User: The target is a sulfurtransferase TusA family protein from Polymorphobacter: MTGPTLIDARGLRCPWPVLRLARALRDGASVELLSDDPAAAGEVAAFAAGRGLKIIASESAAGSMRFVVGG
The starting binder is an antibody Fv: VH: QVQLQQPGAELVRPGASVKLSCKASGYTYELTMYNWFKQRPDQGLEWIGRILIDLRILHYNQKFKDKAILTVDRSSSTAYMQLSSLTSEDSAVYYCTRDDFGNPDDGDDEYWGQGTSVTVSS VL: DVVMTQTPLSLPVSLGDQASISCRSSQTLLHKNDYNFLHWYLQKPGQSPKLLIYKGSERTSGVPDRFSGSGSGTDFTLKISRVEAEDLGVYFCSQAFSADVTFGGGTKLEIK

This is the structural model for those sequences.
């Protein structure tokens, strides 16, 4: 398992950040998602919970959020 | 190939509600999204809303949030839109679409139903 | 809301002519020099819209190469190099960059 795949979804709005996350995860890799959409935290949390995936969220340097998702 | 079946026409009274169906046949993938659109003959296309079940996303155009309710029955592969408190302004053709983002073998696929013509008070 | 301004409203042509349709958005549709969230549809009479071009310039399967999409950011063009009778109908641009989907007002491609 290499390091997480980076998805930079800053500037995108619902549903695109979480959809890109979900597509990247279908290959079984962990994913690091960057998003500045206010809805992203709730959408990522719901997605991860529905799939039994772990999530780590933190604020990034640009005032956006970083989500590391994978299991 | 996914096909979307919509009833051809609905005739309804003002003030009533109608529930429009969009039955999908063919393969089902994760990460599917249904959208609904309204088209009146001289007013172009308006987006009503979307539902993306696997991601728990349900999003309405502000204009329609008190008019339309979107649901999906996964067991029958049918998307629904209920329109309430019908007036003549709701007379239109309503399209459902489905986008499949989970197909591992190709890019995004977009499928359109043939539309349901809703007539209020005729 | 992202406003989509489409011109012209009506585009009369002779068969074999080149046709050009313009679409302008009120804000950029380009994500990080990646691709544009701009799509083109054709609606023939009595039919549902069909997606022709996605991401600003990508033809969907079965769309002839006489259709091309170009532009980036806020200004987009659909060109048809040699109009055929099957190309007649109403063309719409749409954006899905914002949370809402919005459409241009449409361009009717019709015979002179």
């Amino acid at each position: 398992m290499t390091g997480p795949t980076l998805i930079d979804a800053r500037g995108l709005r619902c549903p695109w950040p979480v959809l890109r996350l979900a597509r990247a995860l279908r290959d079984g890799a962990s994913v690091e998602l960057l998003s500045d959409d206010p809805a992203a935290a709730g959408e990522v949390a719901a997605f991860a919970a529905g799939r039994g995936l772990k999530i780590i969220a933190s604020e990034s340097a640009a005032g956006s959020m970083r989500f590391v998702v994978g299991g | 190939q996914v096909q979307l079946q919509q009833p051809g026409a609905e005739l309804v009274r003002p003030g009533a509600s109608v529930k429009l169906s969009c039955k999908a046949s063919g393969y089902t993938y994760e990460l599917t999204m249904y959208n609904w659109f309204k088209q009146r003959p001289d007013q172009g296309l308006e987006w009503i809303g979307r539902i993306l079940i696997d991601l728990r996303i349900l999003h309405y155009n502000q204009k329609f949030k008190d008019k339309a309710i979107l649901t999906v029955d996964r067991s029958s592969s049918t998307a629904y839109m209920q329109l309430s408190s019908l007036t003549s302004e709701d007379s239109a053709v309503y399209y459902c679409t489905r986008d499949d983002f989970g197909n591992p073998d190709d890019g995004d696929d977009e499928y359109w139903g043939q539309g349901t013509s809703v007539t209020v008070s005729s | 809301d992202v406003v989509m301004t489409q011109t012209p409203l009506s585009l009369p042509v002779s068969l074999g002519d080149q046709a050009s349709i313009s679409c302008r958005s009120s804000q950029t549709l380009l994500h990080k020099n990646d691709y544009n969230f701009l799509h083109w549809y054709l609606q023939k009479p009595g039919q549902s819209p069909k997606l022709l071009i996605y991401k600003g310039s990508e033809r969907t399967s079965g769309v002839p190469d006489r259709f091309s999409g170009s532009g980036s950011g806020t200004d987009f063009t659909l060109k048809i190099s040699r109009v055929e009778a099957e190309d007649l109908g109403v063309y719409f641009c749409s954006q899905a960059f914002s949370a809402d989907v919005t459409f241009g007002g449409g361009t009717k491609l019709e015979i002179k």
What is the site like?

Reply: The structures and outcomes discussed here are computed predictions, plausible but untested by experiment. Heavy and light chain residues carry H: and L:, target residues have no prefix, and numbering is sequential along each chain.

The site spans a loop bearing L12 and P15 and helices bearing W16, V18, L19 and F47. Around this hydrophobic surface lie the positive charges of R10, R20, R23 and R51. The starting Fv is our first reference, the design a candidate has to beat.

User: What does H:R50->Y + H:F101->W + H:P104->T + L:Y35->S do?

Reply: It is predicted to be strongly deleterious, so the reference stays. In the reference, H:R50 in CDR-H2 rests on P15, and L:Y35 in CDR-L1 hydrogen-bonds to R20. In CDR-H3, H:F101 covers W16 and L19 and bonds to R23 through its backbone, while H:P104 has no stable contact. The candidate cannot be placed reliably on the target, and no single replacement can be blamed.

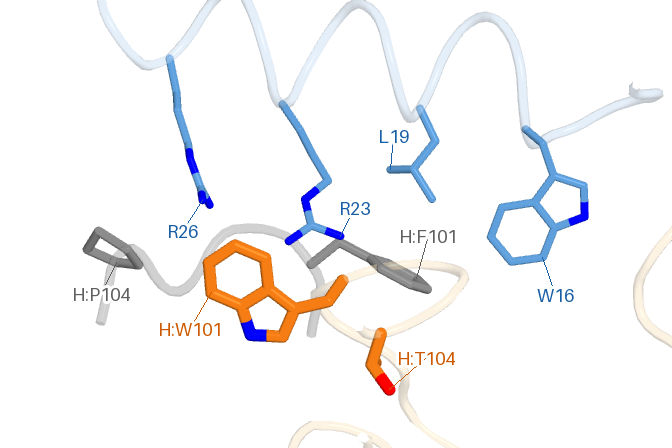
H:F101->W + H:P104->T overlaid on the reference pose near W16, L19, R23 and R26, with old side chains gray, new ones orange and target residues blue. The close-ups each come from a single predicted structure, whose polar contacts are dashed; the text counts only contacts that most of the models share.

User: What about L:F37->L?

Reply: This candidate is expected to be a weaker binder and is set aside. L:F37 in CDR-L1 lies against L12 and W16, and with leucine the binding pose becomes uncertain. Leucine is still hydrophobic, but may lack the broad, flat face needed to span both residues.

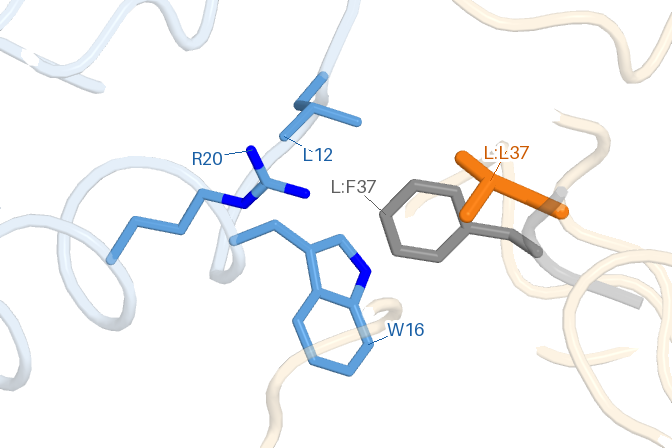
L:F37->L beside L12, W16 and R20.

User: How does H:P104->S fare?

Reply: It is predicted to be beneficial and becomes the reference. The proline has no lasting contact, and the serine only grazes R23, but its neighbours gain: H:G102 makes a backbone hydrogen bond to R23, and H:D105 a salt bridge to it. H:R56 also reaches G50. Removing proline's constraint may let CDR-H3 settle around the arginine.

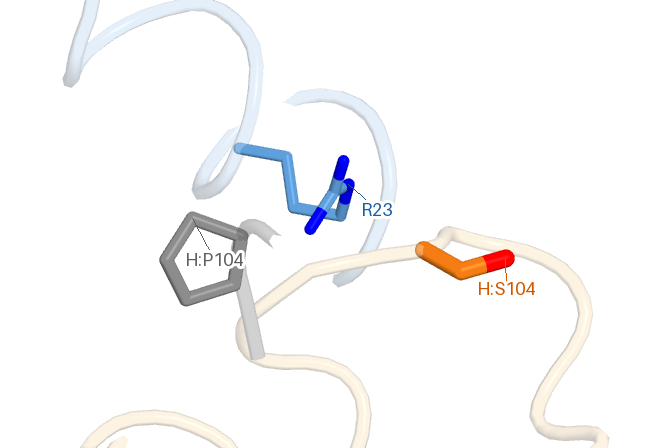
H:P104->S near R23, with the earlier binder overlaid on the new pose.

User: And H:D105->E?

Reply: The prediction is neutral, leaving the reference unchanged. The aspartate leans on R20 and forms a salt bridge with R23. The longer glutamate touches both arginines and pairs with R20 instead, apparently an even trade.

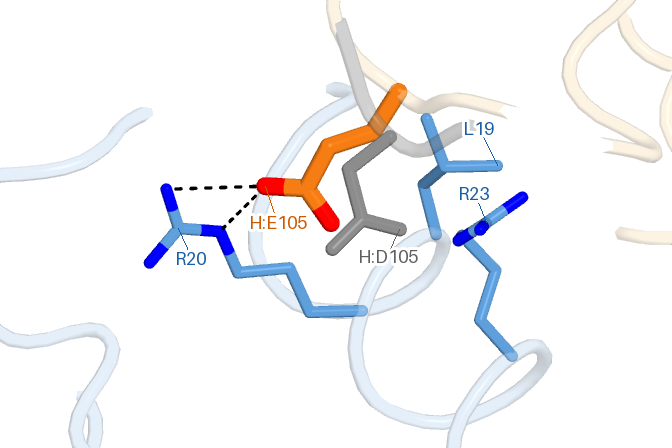
H:D105->E with L19, R20 and R23.

User: What happens with L:Y35->R?

Reply: A stronger binder is expected, and it takes over as the reference. By now the tyrosine only brushes R20. The arginine has no persistent target contact, and the salt bridge from H:E30 in CDR-H1 to R51 disappears, so the contacts do not explain the gain.

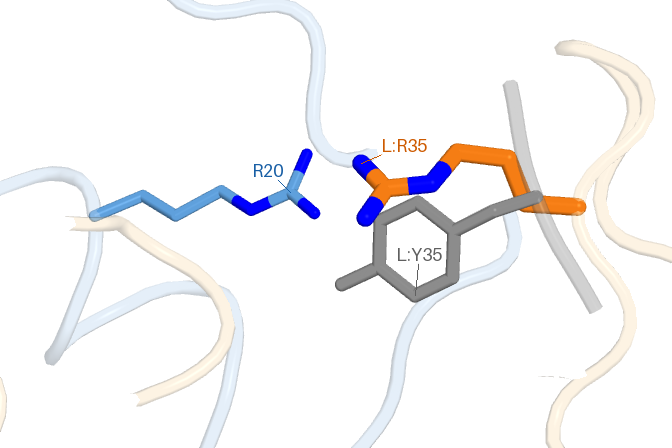
L:Y35->R near R20.

User: What is the effect of L:F37->Y?

Reply: It is predicted to be strongly deleterious, so phenylalanine stays. The reference holds this ring against L12 and W16, whereas the candidate has no dependable pose. The added hydroxyl may be hard to accommodate in this particular reference.

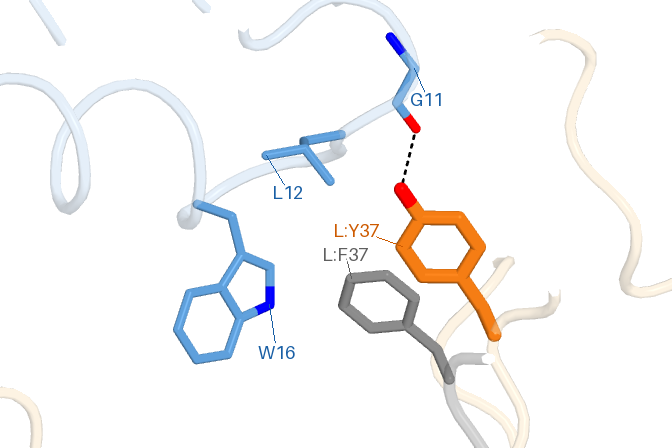
L:F37->Y beside G11, L12 and W16.

User: How about H:I57->M?

Reply: Binding is expected to weaken, and the candidate is dropped. H:I57 in CDR-H2 sits against P15 and V18. Methionine keeps both and extends to E43, but neighbouring H:R56 loses its contact with A46. The stiffer, branched isoleucine may support this loop better than a flexible chain with more reach.

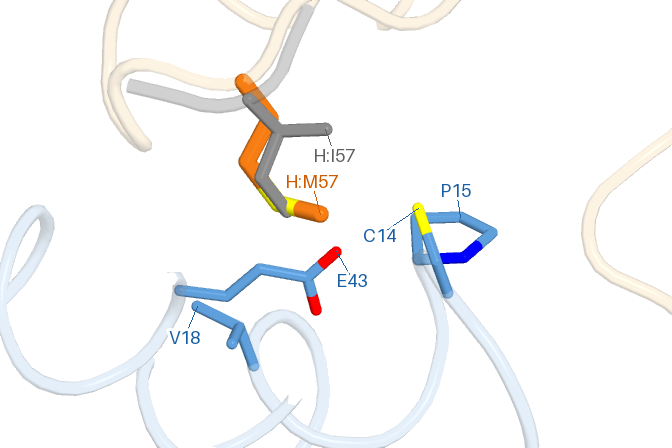
H:I57->M with C14, P15, V18 and E43.

User: What does L:H31->D do?

Reply: This is expected to be a much weaker binder, so the reference holds. The histidine in CDR-L1 hydrogen-bonds to the backbone of R10 and lies along G11 and L12. Aspartate retains only the L12 contact. A small, charged group is probably a poor partner for that leucine, since shielding a carboxylate from water is costly.

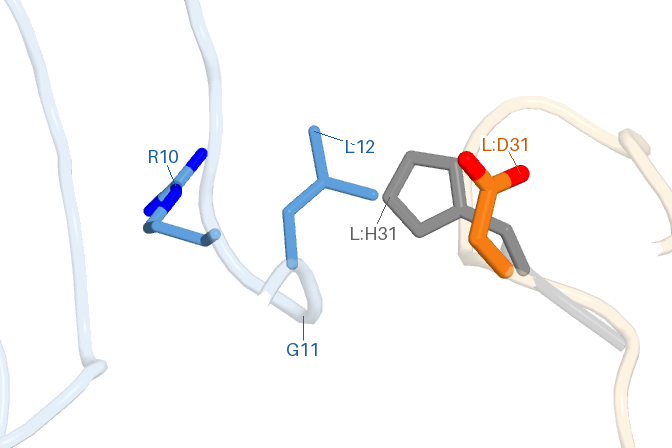
L:H31->D beside R10, G11 and L12.

User: And L:R35->F?

Reply: The replacement is predicted to be deleterious, and arginine remains. Phenylalanine skims R20, where arginine has no regular contact. Elsewhere H:I57 gains C14, while H:D105 comes away from R20. Both tyrosine and phenylalanine trail arginine here, which suggests that a ring at the edge of R20 is unhelpful.

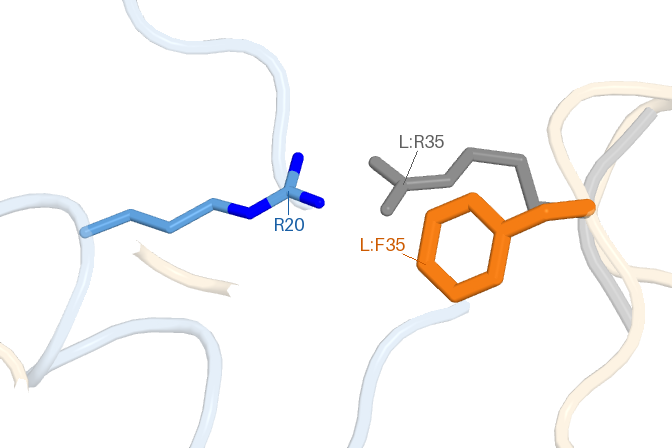
L:R35->F near R20.

User: What comes of H:L55->S?

Reply: A much weaker binder is expected, so leucine is kept. H:L55 in CDR-H2 nestles among V18, L19 and F47, and serine reaches only F47. H:R56 loses A46, and H:I57 trades P15 for E43. A new salt bridge from H:D54 to R51 and a backbone hydrogen bond from H:N103 to R23 apparently cannot make up for uncovering this hydrophobic patch.

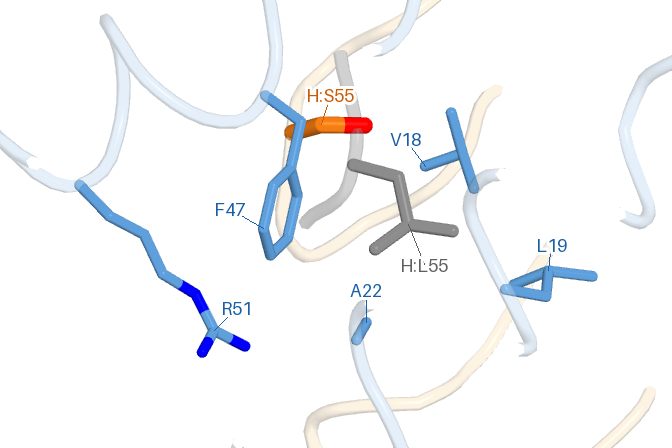
H:L55->S with V18, L19, A22, F47 and R51.

User: How does H:D54->E + H:G102->A + H:D105->E + L:H31->F fare?

Reply: The combination is predicted to be beneficial, and all four replacements enter the reference. H:D54 lightly touches F47 and R51, and its glutamate replacement only R51. H:A102 keeps the glycine's backbone hydrogen bonds to R23 and R26, while H:E105 moves the salt bridge from R23 to R20. L:F31 stays on L12 but gives up the histidine's contacts with R10 and G11. Elsewhere H:E30 regains its salt bridge with R51, H:L31 reaches R26, and H:L52 leaves P15.

This candidate alone cannot assign the credit. Still, phenylalanine and aspartate lose the same contacts when they replace L:H31, which suggests that aspartate's trouble lies more in its charge or size than in the missing hydrogen bond.

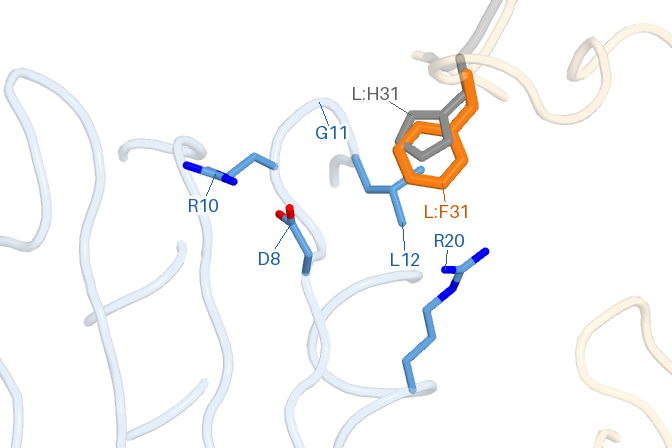
L:H31->F with D8, R10, G11, L12 and R20.

User: What about H:E30->G + H:F101->L + H:E105->G + L:K32->R?

Reply: Together they are predicted to be strongly deleterious, and none is adopted. The glycines remove the salt bridges to R51 and R20. H:L101 keeps L19 and the backbone bond to R23 but loses W16. In CDR-L1, L:R32 preserves the lysine's salt bridge and hydrogen bond to D8 and adds a bond to the backbone of R10, though close to that residue's positive charge. H:L52 gains L19, but H:L31 loses R23 and R26, and H:R56 loses A46. The missing acids and ring are plausible causes, but their effects cannot be separated.

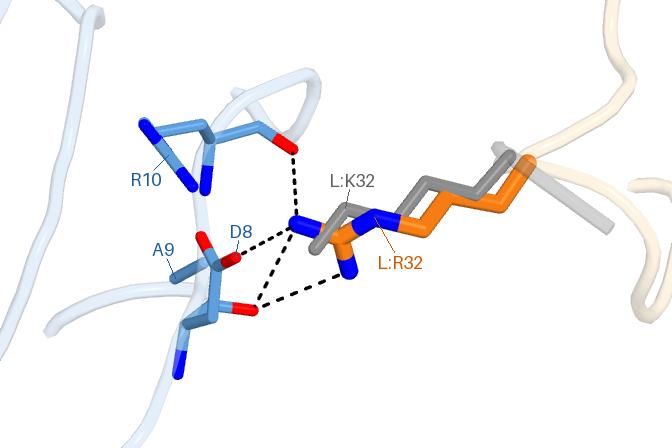
L:K32->R beside D8, A9 and R10.

User: What does L:F37->Y do in the present reference?

Reply: Here it is predicted to be neutral, and the reference keeps phenylalanine. Tyrosine lies against L12 and W16 just as phenylalanine does. The earlier severe penalty therefore seems to depend on context. L:F31, which also touches L12, might account for the difference, but it arrives with three other replacements.

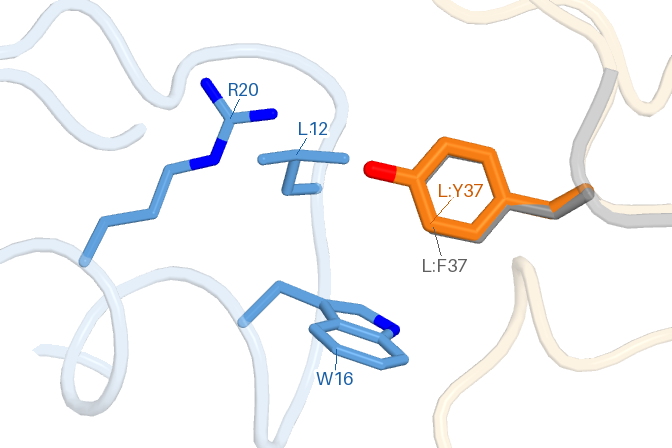
L:F37->Y beside L12, W16 and R20.

User: And H:A102->G?

Reply: The reversion is expected to give a weaker binder, so alanine stays. Both residues make backbone hydrogen bonds to R23 and R26. With glycine, however, H:E30 fits less closely against R51, and H:L31 exchanges R26 for A22. This isolates a contribution from alanine, whose methyl group may steady CDR-H3 by restricting its backbone.

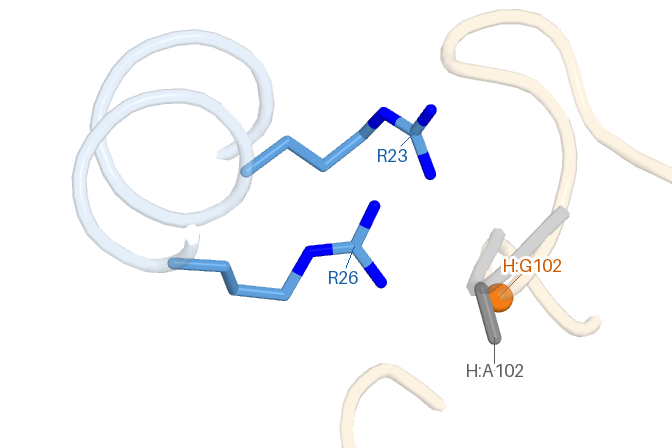
H:A102->G near R23 and R26.

User: What happens with H:E30->D + H:L55->S + H:R56->G + L:F97->Y?

Reply: This candidate is expected to be a far weaker binder and is not carried forward. The shorter H:D30 loses R51, H:S55 keeps F47 but loses V18, L19 and A22, and H:G56 gives up A46. In CDR-L3, L:Y97 hydrogen-bonds to the backbone of G11, where phenylalanine simply rests against it. P15 loses H:I57 and gains H:M33 and H:L52. Since H:L55->S alone is predicted to be strongly deleterious, it probably contributes, while the other effects remain unresolved.

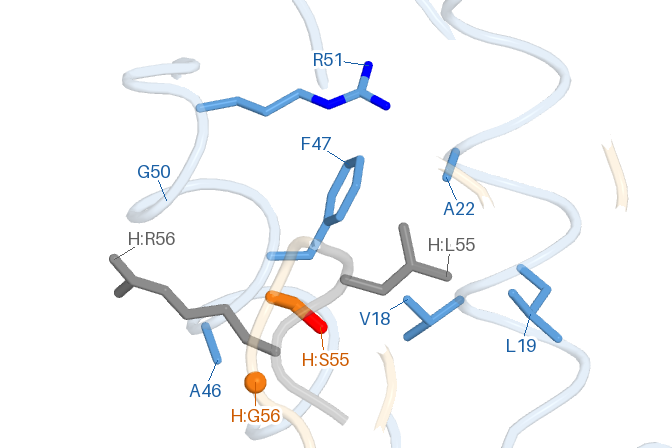
H:L55->S + H:R56->G with V18, L19, A22, A46, F47, G50 and R51.

User: Which design is best overall?

Reply: It is the one carrying H:D54->E + H:G102->A + H:P104->S + H:D105->E + L:H31->F + L:Y35->R. It is expected to be a much stronger binder than the starting Fv, and its interface is modelled with confidence.

Its sequence is: VH: QVQLQQPGAELVRPGASVKLSCKASGYTYELTMYNWFKQRPDQGLEWIGRILIELRILHYNQKFKDKAILTVDRSSSTAYMQLSSLTSEDSAVYYCTRDDFANSEDGDDEYWGQGTSVTVSS VL: DVVMTQTPLSLPVSLGDQASISCRSSQTLLFKNDRNFLHWYLQKPGQSPKLLIYKGSERTSGVPDRFSGSGSGTDFTLKISRVEAEDLGVYFCSQAFSADVTFGGGTKLEIK

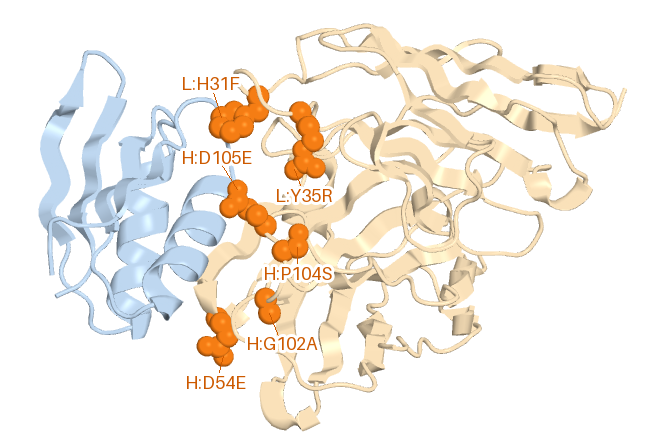
The whole final complex, with the target pale blue, the binder pale orange and side chains that differ from the start shown as orange spheres.

User: What does this target want from a binder?

Reply: The predictions favor hydrophobic cover for the centre of the site: H:L55 on V18, L19, A22 and F47, branched H:I57 on P15 and V18, and aromatic L:F37 on L12 and W16. H:F101 on W16 and L19 and L:F31 on L12 extend that cover, although their support comes only from combined replacements.

At the rim, the favored design pairs opposite charges: H:E30 with R51, H:E105 with R20 and L:K32 with D8. Aspartate appears to serve about as well as H:E105, by pairing with R23. The CDR-H3 backbone engages R23 and R26, with H:A102 preferred over glycine and H:S104 over proline.

The predictions argue against serine in place of H:L55, methionine for H:I57, aspartate for L:F31, leucine for L:F37 and an aromatic ring for L:R35. Tyrosine in place of L:F37 is at best neutral, and extra polar contacts at the rim are not expected to repay the loss of hydrophobic contact at the centre.